User: The target is large ribosomal subunit protein bL17, from bacteria.

Target sequence: MRHRKAGRKFGRRTNPRKNLFRNLAVSLILHERMTTTLAKAKTIQPIVERLVTLAREDTDHHRRLAWAQLGDQRAVAKLFDVIAPRFVGQPGGYTRIYRIGQRRGDGAPLALIEFVA

Starting antibody Fv: VH: EVQLQESGPSLVKPSQTLSLTCSVTGDSIGLRFWSWIRKFPGNKLEYMGYILDEEMLYYHPSLKSRISITRDTSKNQYYLQLNSVTTEDTATYYCARFGSAYWGQGTSVTVSS VL: DIVLTQSPATLSVTPGDSVSLSCRASQSVYLLLHWYQQKSHESPRLLIKYANRTVSGIPSRFSGSGSGTDFTLSINSVETEDFGMYFCQQFYKEPSTFGGGTKLEIK

In silico complex, binder last:
């Protein structure tokens, strides 16, 4: 028996951690590179790479699926029109993470994540 | 189903501004990038630029000082403005959906006194 | 800018012949190359996308091959409707650029 409906009033709320990673993925797609903590970069890398794989076949269905994950029309447009076409014929490895030091204060490892092409 | 159509003047005088409209049906211009391309006499094609919105657009470097590409999502139209035209701007102008098979029919523009 | 050099400039053939049109890029564009056909007073028609992928509604006699810098459009058994101009376009680097074209004409 299903306990959940389309509305969110009585079901699960959006996980704040998922919103964080959604926003990071949007930022990476819009700017094609960003600096963040190593932990955040490693978490969003597979999320973004799956989105590139999805966008390599440009259909309305795939765009709606990407919109559901990203919630940002500009990011969806850039993902499908600009980023994914660069990787036609490449089965993976769309991003690279580079360690770039430590954050002042708490010493968290910092990283640059960017699209390789 | 997606259709694009160019409209605007067929004759423009030198030093004036060329203004063209692309009307789109079957798709929303706010959801994708849209292009302007021109074909000169002698079959040379030039990619002029593209737009998603006012913050995400591109202009060919040789045109950057005199080109403007804009949009009106309420009319589902996007526009080309090319300032200070010369006879070298005589061409057929096409609108096209970025990276796709959907092109307008083209509109011939002559720059002549 | 990435220069695309198409050869030959003109190719004269008899219907039924098989032909190959060349496009060579001044630097690698990987697979990011499209082929178009354009007849007089028409807009360009996409024939082959991403160097070698078929496009819906395009006859199977058209095929593409190559990657990097050397690309070929092949037409197996040319038909009278195939005569016209053929262009390649790279979209690897901005500005996107086109080749100078190959005219396919009846012998």
């Amino acid at each position: 028996m299903r306990h959940r409906k389309a509305g969110r009033k009585f079901g699960r709320r959006t996980n704040p951690r998922k919103n964080l990673f959604r926003n990071l993925a949007v930022s990476l797609i819009l700017h094609e590179r960003m600096t963040t903590t190593l932990a955040k970069a490693k978490t969003i890398q597979p999320i973004v790479e799956r989105l590139v794989t999805l966008a390599r076949e440009d259909t309305d269905h795939h765009r709606r699926l990407a919109w559901a994950q990203l919630g940002d029309q500009r990011a969806v447009a850039k993902l499908f029109d600009v980023i994914a076409p660069r990787f036609v014929g490449q089965p993976g490895g769309y991003t690279r993470i580079y360690r770039i030091g430590q954050r002042r204060g708490d010493g968290a490892p910092l990283a640059l994540i960017e699209f390789v092409a | 189903e997606v259709q694009l159509q160019e409209s605007g003047p067929s004759l423009v005088k030198p030093s004036q501004t060329l203004s063209l409209t692309c009307s789109v049906t079957g798709d929303s211009i706010g959801l994708r990038f849209w292009s302007w391309i021109r074909k000169f006499p002698g079959n040379k094609l030039e990619y002029m630029g593209y737009i998603l919105d006012e913050e995400m657009l591109y202009y060919h470097p040789s045109l950057k000082s005199r080109i403007s590409i804009t949009r009106d999502t309420s009319k589902n139209q996007y526009y080309l403005q090319l300032n200070s035209v010369t006879t070298e701007d005589t061409a057929t102008y096409y609108c096209a959906r970025f990276g796709s098979a959907y092109w307008g029919q083209g509109t011939s523009v002559t720059v002549s006194s | 800018d990435i220069v695309l050099t198409q050869s030959p400039a003109t190719l004269s053939v008899t219907p039924g012949d098989s032909v190959s049109l060349s496009c060579r890029a001044s630097q690698s564009v990987y697979l990011l190359l499209h082929w178009y056909q354009q007849k007089s007073h028409e807009s360009p028609r996409l024939l082959i996308k991403y160097a070698n992928r078929t496009v819906s509604g395009i006859p199977s006699r058209f095929s593409g091959s190559g990657s990097g810098t050397d690309f070929t459009l092949s037409i197996n058994s040319v038909e009278t409707e195939d005569f016209g101009m053929y262009f390649c376009q790279q979209f690897y680097k901005e500005p996107s650029t086109f080749g100078g074209g190959t005219k396919l004409e009846i012998k």

Reply: Every structure and binding outcome here is a computer prediction, not a measurement.

User: Numbering runs sequentially along each chain, with H: and L: marking the heavy and light chains and target residues unprefixed. What does H:L52I/H:F98L do in the first round?

Reply: H:Leu52 rests against Arg74 and Ala77 on a target helix, and H:Phe98 against Asp81. The variant is predicted to bind far worse than the start. It has no reliable pose, so contacts cannot show which mutation is responsible.

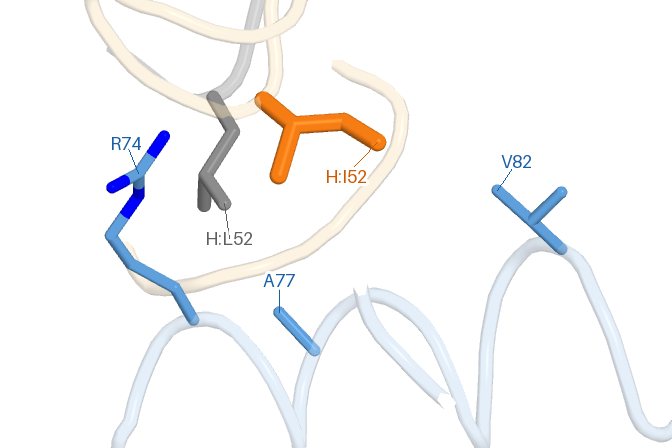
H:L52I is overlaid on the earlier pose near Arg74, Ala77 and Val82, with the old side chain gray, the new one orange and target residues blue. The close-ups each come from a single predicted structure, whose polar contacts are dashed; the description keeps to bonds found in a majority of the models.

User: What about H:L31T/H:L52Y/H:M56F?

Reply: H:Leu31 touches Gln73, H:Leu52 touches Arg74 and Ala77, and H:Met56 lies against Leu30, Arg74 and Lys78. This scores far below the start. The antibody cannot be placed confidently, leaving the cause open.

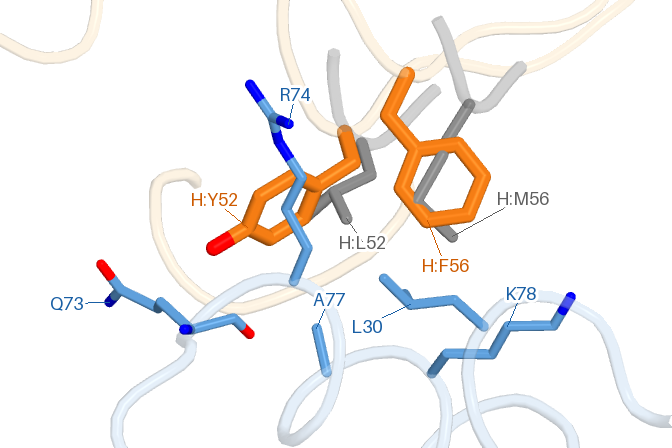
H:L52Y and H:M56F appear with Leu30, Arg74, Ala77 and Lys78.

User: And H:L31V/H:F33M/H:M56F?

Reply: Alongside H:Leu31 and H:Met56, this changes H:Phe33, which sits against Ala77, Lys78, Asp81 and Val82 and hydrogen-bonds to Asp81 through its backbone. Predicted binding is far worse, with no dependable pose. Flexible methionine may cover the helix less well than a ring, though its effect is not isolated.

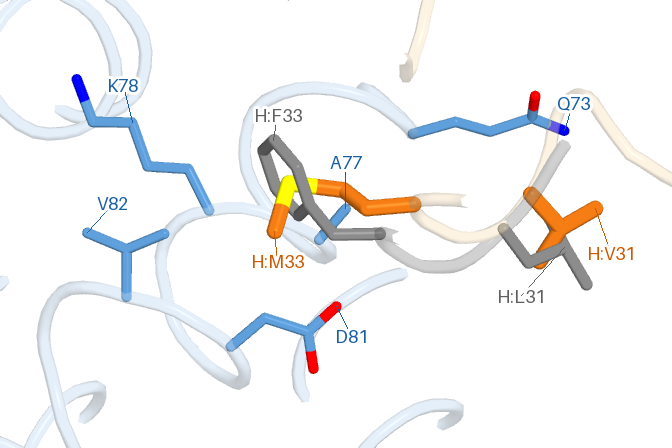
H:F33M and H:L31V are shown with Gln73, Ala77, Asp81 and Val82.

User: How does H:L31T/H:M56F/H:G99N fare?

Reply: H:Leu31 meets Gln73 and H:Met56 meets Leu30, Arg74 and Lys78, while H:Gly99 in CDR-H3 has no consistent contact. The variant scores above the start and becomes the working design. H:Thr31 keeps Gln73, H:Phe56 keeps Leu30 and Arg74, and H:Asn99 finds no stable partner. Phenylalanine may suit the hydrophobic Leu30, but it also appears in two losing variants, and the contacts do not clearly explain the gain.

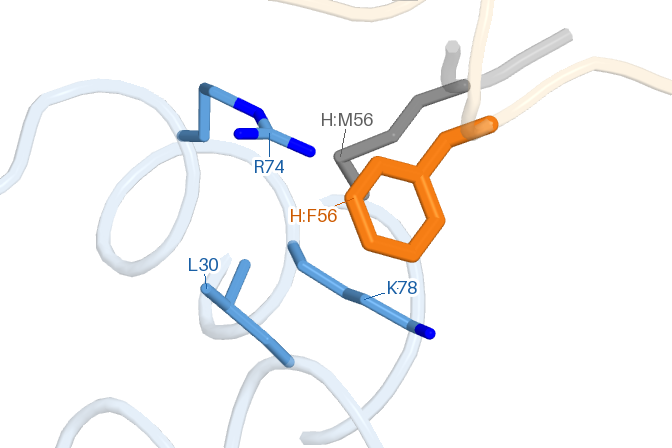
H:M56F is drawn beside Leu30, Arg74 and Lys78.

User: What happens with H:F33Y/L:L31F/L:L32F?

Reply: H:Phe33 covers the helix around Asp81, while L:Leu31 grazes Val88 and Gly89 and L:Leu32 grazes Pro85 and Arg86. The result falls far below the working design and lacks a trustworthy pose. Two bulkier residues might crowd CDR-L1, but that is conjecture.

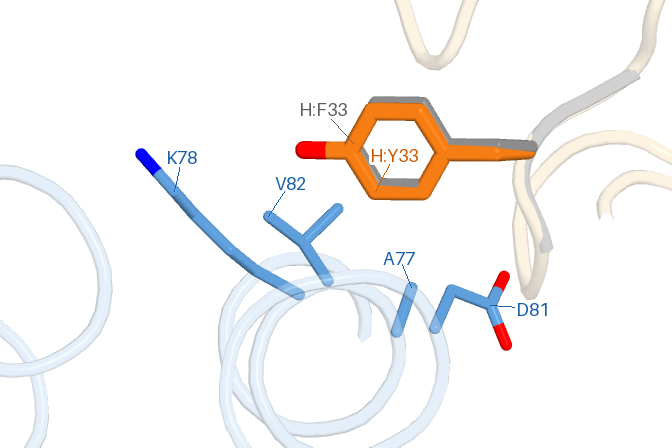
H:F33Y appears with Ala77, Lys78, Asp81 and Val82.

User: And H:F33Y/H:F98K?

Reply: Both phenylalanines touch Asp81, with H:Phe33 also against Ala77, Lys78 and Val82. This pair is predicted to bind better and is carried forward. H:Tyr33 preserves the old contacts, and H:Lys98 and H:Asn99 now hydrogen-bond to the backbone of Asp81, although H:Thr31 eases away from Gln73. A plausible reason is that the backbone carbonyl there favors a hydrogen-bond donor, which lysine's side chain offers and phenylalanine's lacks. Neither mutation is tested alone.

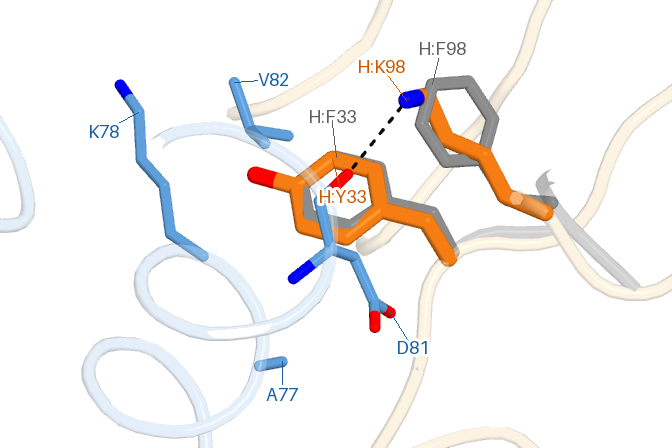
H:F33Y and H:F98K are shown with Ala77, Lys78, Asp81 and Val82.

User: What does H:D53T/H:F56G/H:N99Q do?

Reply: H:Asp53 forms a salt bridge with Arg74, H:Phe56 leans on Leu30 and Arg74, and H:Asn99 bonds to the Asp81 backbone. The variant scores far below the working design. H:Thr53 touches Arg74 without pairing with its charge, H:Gly56 loses contact, and H:Gln99 trades the hydrogen bond for contact with Pro85, which L:Leu32 also meets. The lost charge pairing, packing and hydrogen bond probably outweigh those additions.

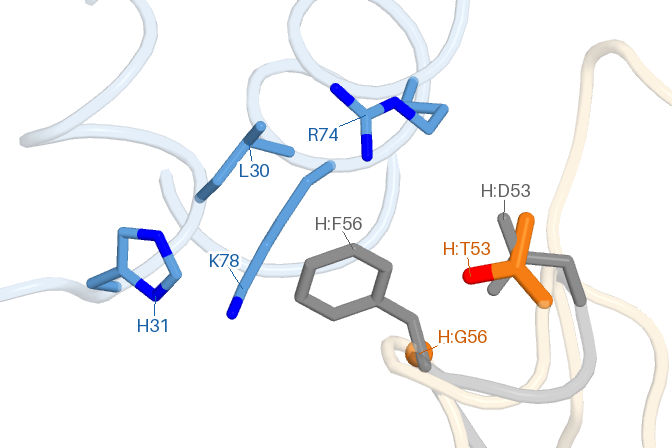
H:F56G and H:D53T are drawn with Leu30, His31, Arg74 and Lys78.

User: How about H:T31L/H:Y33F/H:L52D?

Reply: H:Thr31 brushes Arg63, Gln73 and Ala77, H:Tyr33 covers the helix, and H:Leu52 contacts Arg74 and Ala77. It is predicted to bind far worse, and no reliable pose emerges. Two mutations restore starting residues, so suspicion falls on H:Asp52. Despite the nearby arginine, a short, charged side chain may replace leucine's packing poorly.

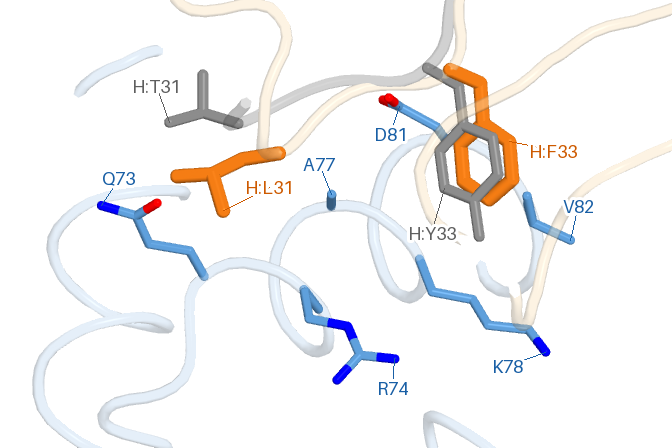
H:Y33F and H:T31L are overlaid on the earlier pose near Gln73, Ala77 and Asp81.

User: What comes of H:G30R/H:L52I/L:R53L?

Reply: H:Gly30 skims Gln73, H:Leu52 rests on Arg74 and Ala77, and L:Arg53 hydrogen-bonds to the backbone of Arg56. This round scores far below the working design. H:Arg30 still only skims Gln73, H:Ile52 hardly reaches its partners, and L:Leu53 loses the bond. That loss may matter, as may isoleucine's branching near the backbone, which would also fit the first round.

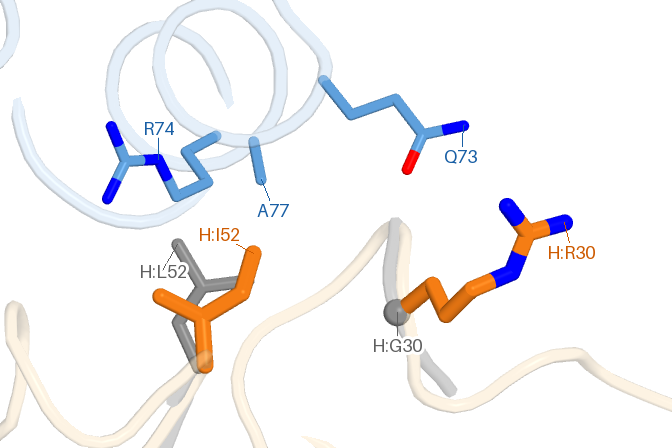
H:L52I and H:G30R appear beside Gln73, Arg74 and Ala77.

User: And H:D53E/H:F56S/L:Y50L?

Reply: H:Asp53 pairs with Arg74, H:Phe56 contacts Leu30 and Arg74, and L:Tyr50 lies on Pro85 and Val88. Modelled binding is far worse, with no settled pose. Glutamate keeps the charge, so its extra length or the removal of two aromatic surfaces may be the cost.

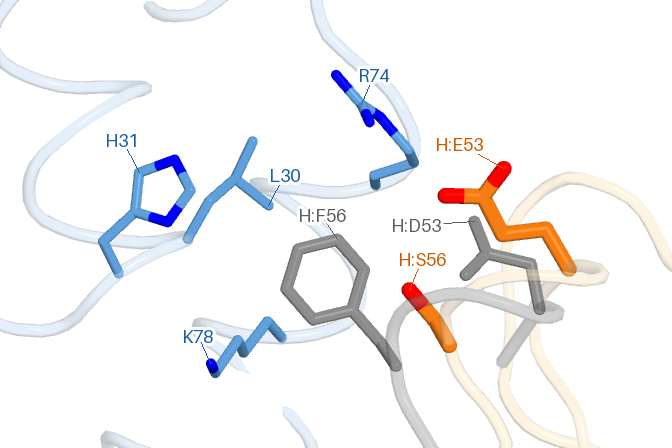
H:F56S and H:D53E are shown with Leu30, His31, Arg74 and Lys78.

User: What about H:L52Y/L:Y30R/L:K93Q?

Reply: H:Leu52 touches Arg74 and Ala77, while neither L:Tyr30 nor L:Lys93 has a consistent partner. The variant scores above the working design and replaces it. H:Tyr52 retains both contacts, L:Arg30 hydrogen-bonds to Gln90 and the backbone of Arg86, and H:Thr31 regains Gln73. L:Gln93 remains unengaged. Arginine's long reach and hydrogen-bond donors likely help, though the credit cannot be divided. H:L52Y also appears in the losing second round, so its surroundings seem to matter.

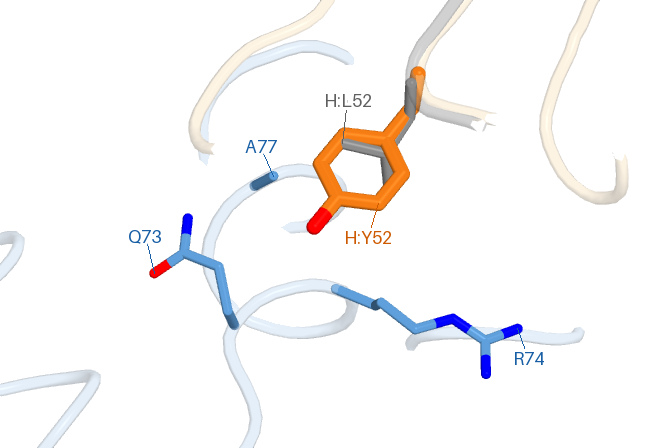
H:L52Y is drawn with Gln73, Arg74 and Ala77.

User: How does H:R32K/H:Y50I/H:Y52Q do?

Reply: H:Arg32 forms a salt bridge with Asp58 while lying against the like-charged Arg63. H:Tyr50 grazes Val82, and H:Tyr52 meets Arg74 and Ala77. The variant is predicted to bind far worse. H:Lys32 loses the bridge but stays beside Arg63, plausibly leaving repulsion without compensation. H:Ile50 loses contact, H:Gln52 keeps its partners, and H:Lys98 touches Asp81 without its hydrogen bond, so several losses may contribute.

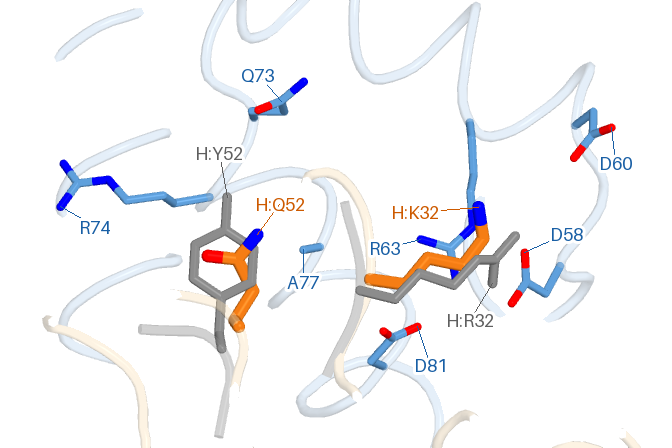
H:R32K and H:Y52Q appear with Asp58, Arg63, Arg74 and Ala77.

User: And H:Y33K/H:Y50V/L:Y50L?

Reply: H:Tyr33 covers the helix around Asp81, H:Tyr50 brushes Val82, and L:Tyr50 rests on Pro85 and Val88. Replacing them scores far below the working design. No pose is dependable, but losing these broad rings probably removes useful packing.

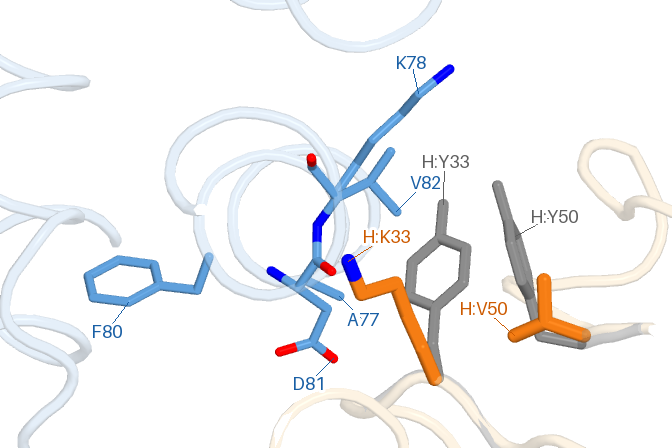
H:Y33K and H:Y50V are overlaid on the earlier pose near Ala77, Lys78, Asp81 and Val82.

User: What does H:Y33R/H:D53L/L:F91K give?

Reply: H:Tyr33 lies against Lys78 and its neighbors, H:Asp53 pairs with Arg74, and L:Phe91 just reaches Pro85. It is predicted to bind far worse and cannot be placed reliably. Adding positive charges while removing an acid may be unfavorable facing Arg74 and Lys78.

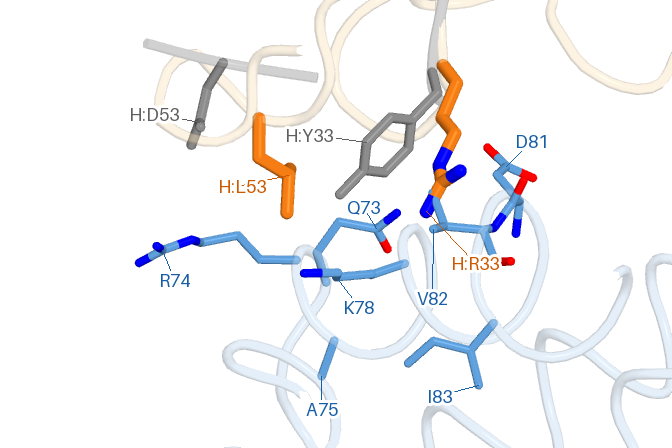
H:Y33R and H:D53L are overlaid on the earlier pose near Arg74, Lys78 and Asp81.

User: How about H:Y33I/L:L32I?

Reply: H:Tyr33 contacts Ala77, Lys78, Asp81 and Val82, and L:Leu32 contacts Pro85 and Arg86. This scores below the working design. H:Ile33 keeps only Ala77 and Asp81, without the backbone hydrogen bond, while L:Ile32 adds Val88. Elsewhere, H:Phe56 trades Leu30 for Lys78, L:Phe91 settles onto Pro85, H:Thr31 loses Gln73, and H:Arg32 loses its bridge to Asp58. The smaller H:Ile33 may let the whole interface shift.

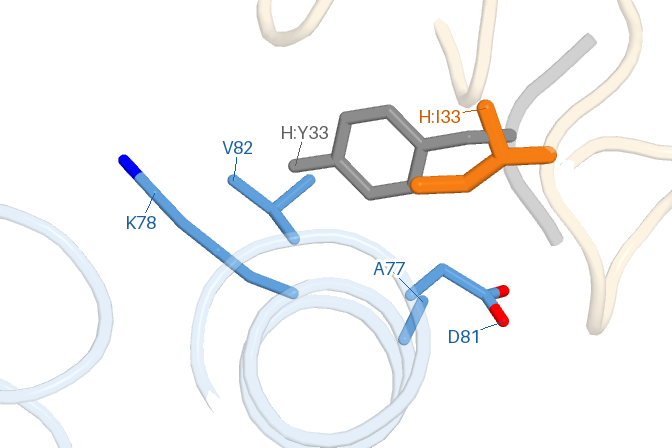
H:Y33I is shown beside Ala77, Lys78, Asp81 and Val82.

User: And H:R32S/H:Y50G/L:R53W?

Reply: H:Arg32 pairs with Asp58 and touches Arg63, H:Tyr50 skims Val82, and L:Arg53 now only brushes Arg56 and Val88. Predicted binding is far worse, with no credible pose. Serine cannot form the salt bridge, a possible cause shared with the H:R32K round, though both rounds also remove H:Tyr50.

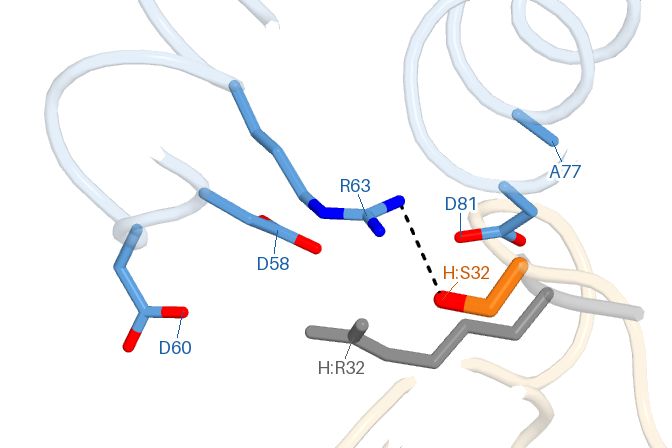
H:R32S is drawn with Asp58, Asp60 and Arg63.

User: Which design comes out best overall?

Reply: The working design from round eleven, which is predicted to bind far better than the start and has a confidently modelled interface. It carries H:L31T/H:F33Y/H:L52Y/H:M56F/H:F98K/H:G99N/L:Y30R/L:K93Q.

Final sequence: VH: EVQLQESGPSLVKPSQTLSLTCSVTGDSIGTRYWSWIRKFPGNKLEYMGYIYDEEFLYYHPSLKSRISITRDTSKNQYYLQLNSVTTEDTATYYCARKNSAYWGQGTSVTVSS VL: DIVLTQSPATLSVTPGDSVSLSCRASQSVRLLLHWYQQKSHESPRLLIKYANRTVSGIPSRFSGSGSGTDFTLSINSVETEDFGMYFCQQFYQEPSTFGGGTKLEIK

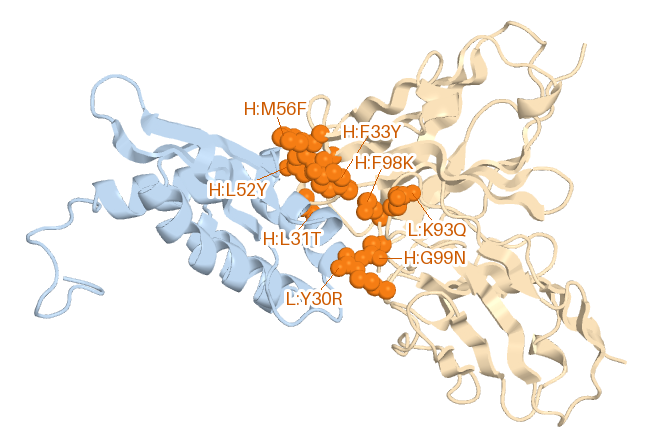
The whole final complex shows the target in pale blue and the binder in pale orange, with side chains that differ from the start as orange spheres.

User: What does this target want from a binder?

Reply: The predictions favor broad packing along the helix from Arg74 to Val82: an aromatic ring at H:33, tyrosine or leucine at H:52, and a large hydrophobic residue at H:56 reaching Leu30. L:Leu32 and L:Tyr50 extend that surface over Pro85, Arg86 and Val88.

Around this core, they favor matched charges, with H:Asp53 and H:Glu55 pairing with Arg74 and H:Arg32 with Asp58. They also favor hydrogen-bond donors, with H:Lys98 reaching the Asp81 backbone and L:Arg30 reaching Gln90 and the Arg86 backbone.

They disfavor nonaromatic residues at H:33, tiny ones at H:56, isoleucine or aspartate at H:52, and replacing H:Arg32, H:Asp53 or either chain's Tyr50. Because every round combines mutations, these preferences are inferences about positions never tested alone.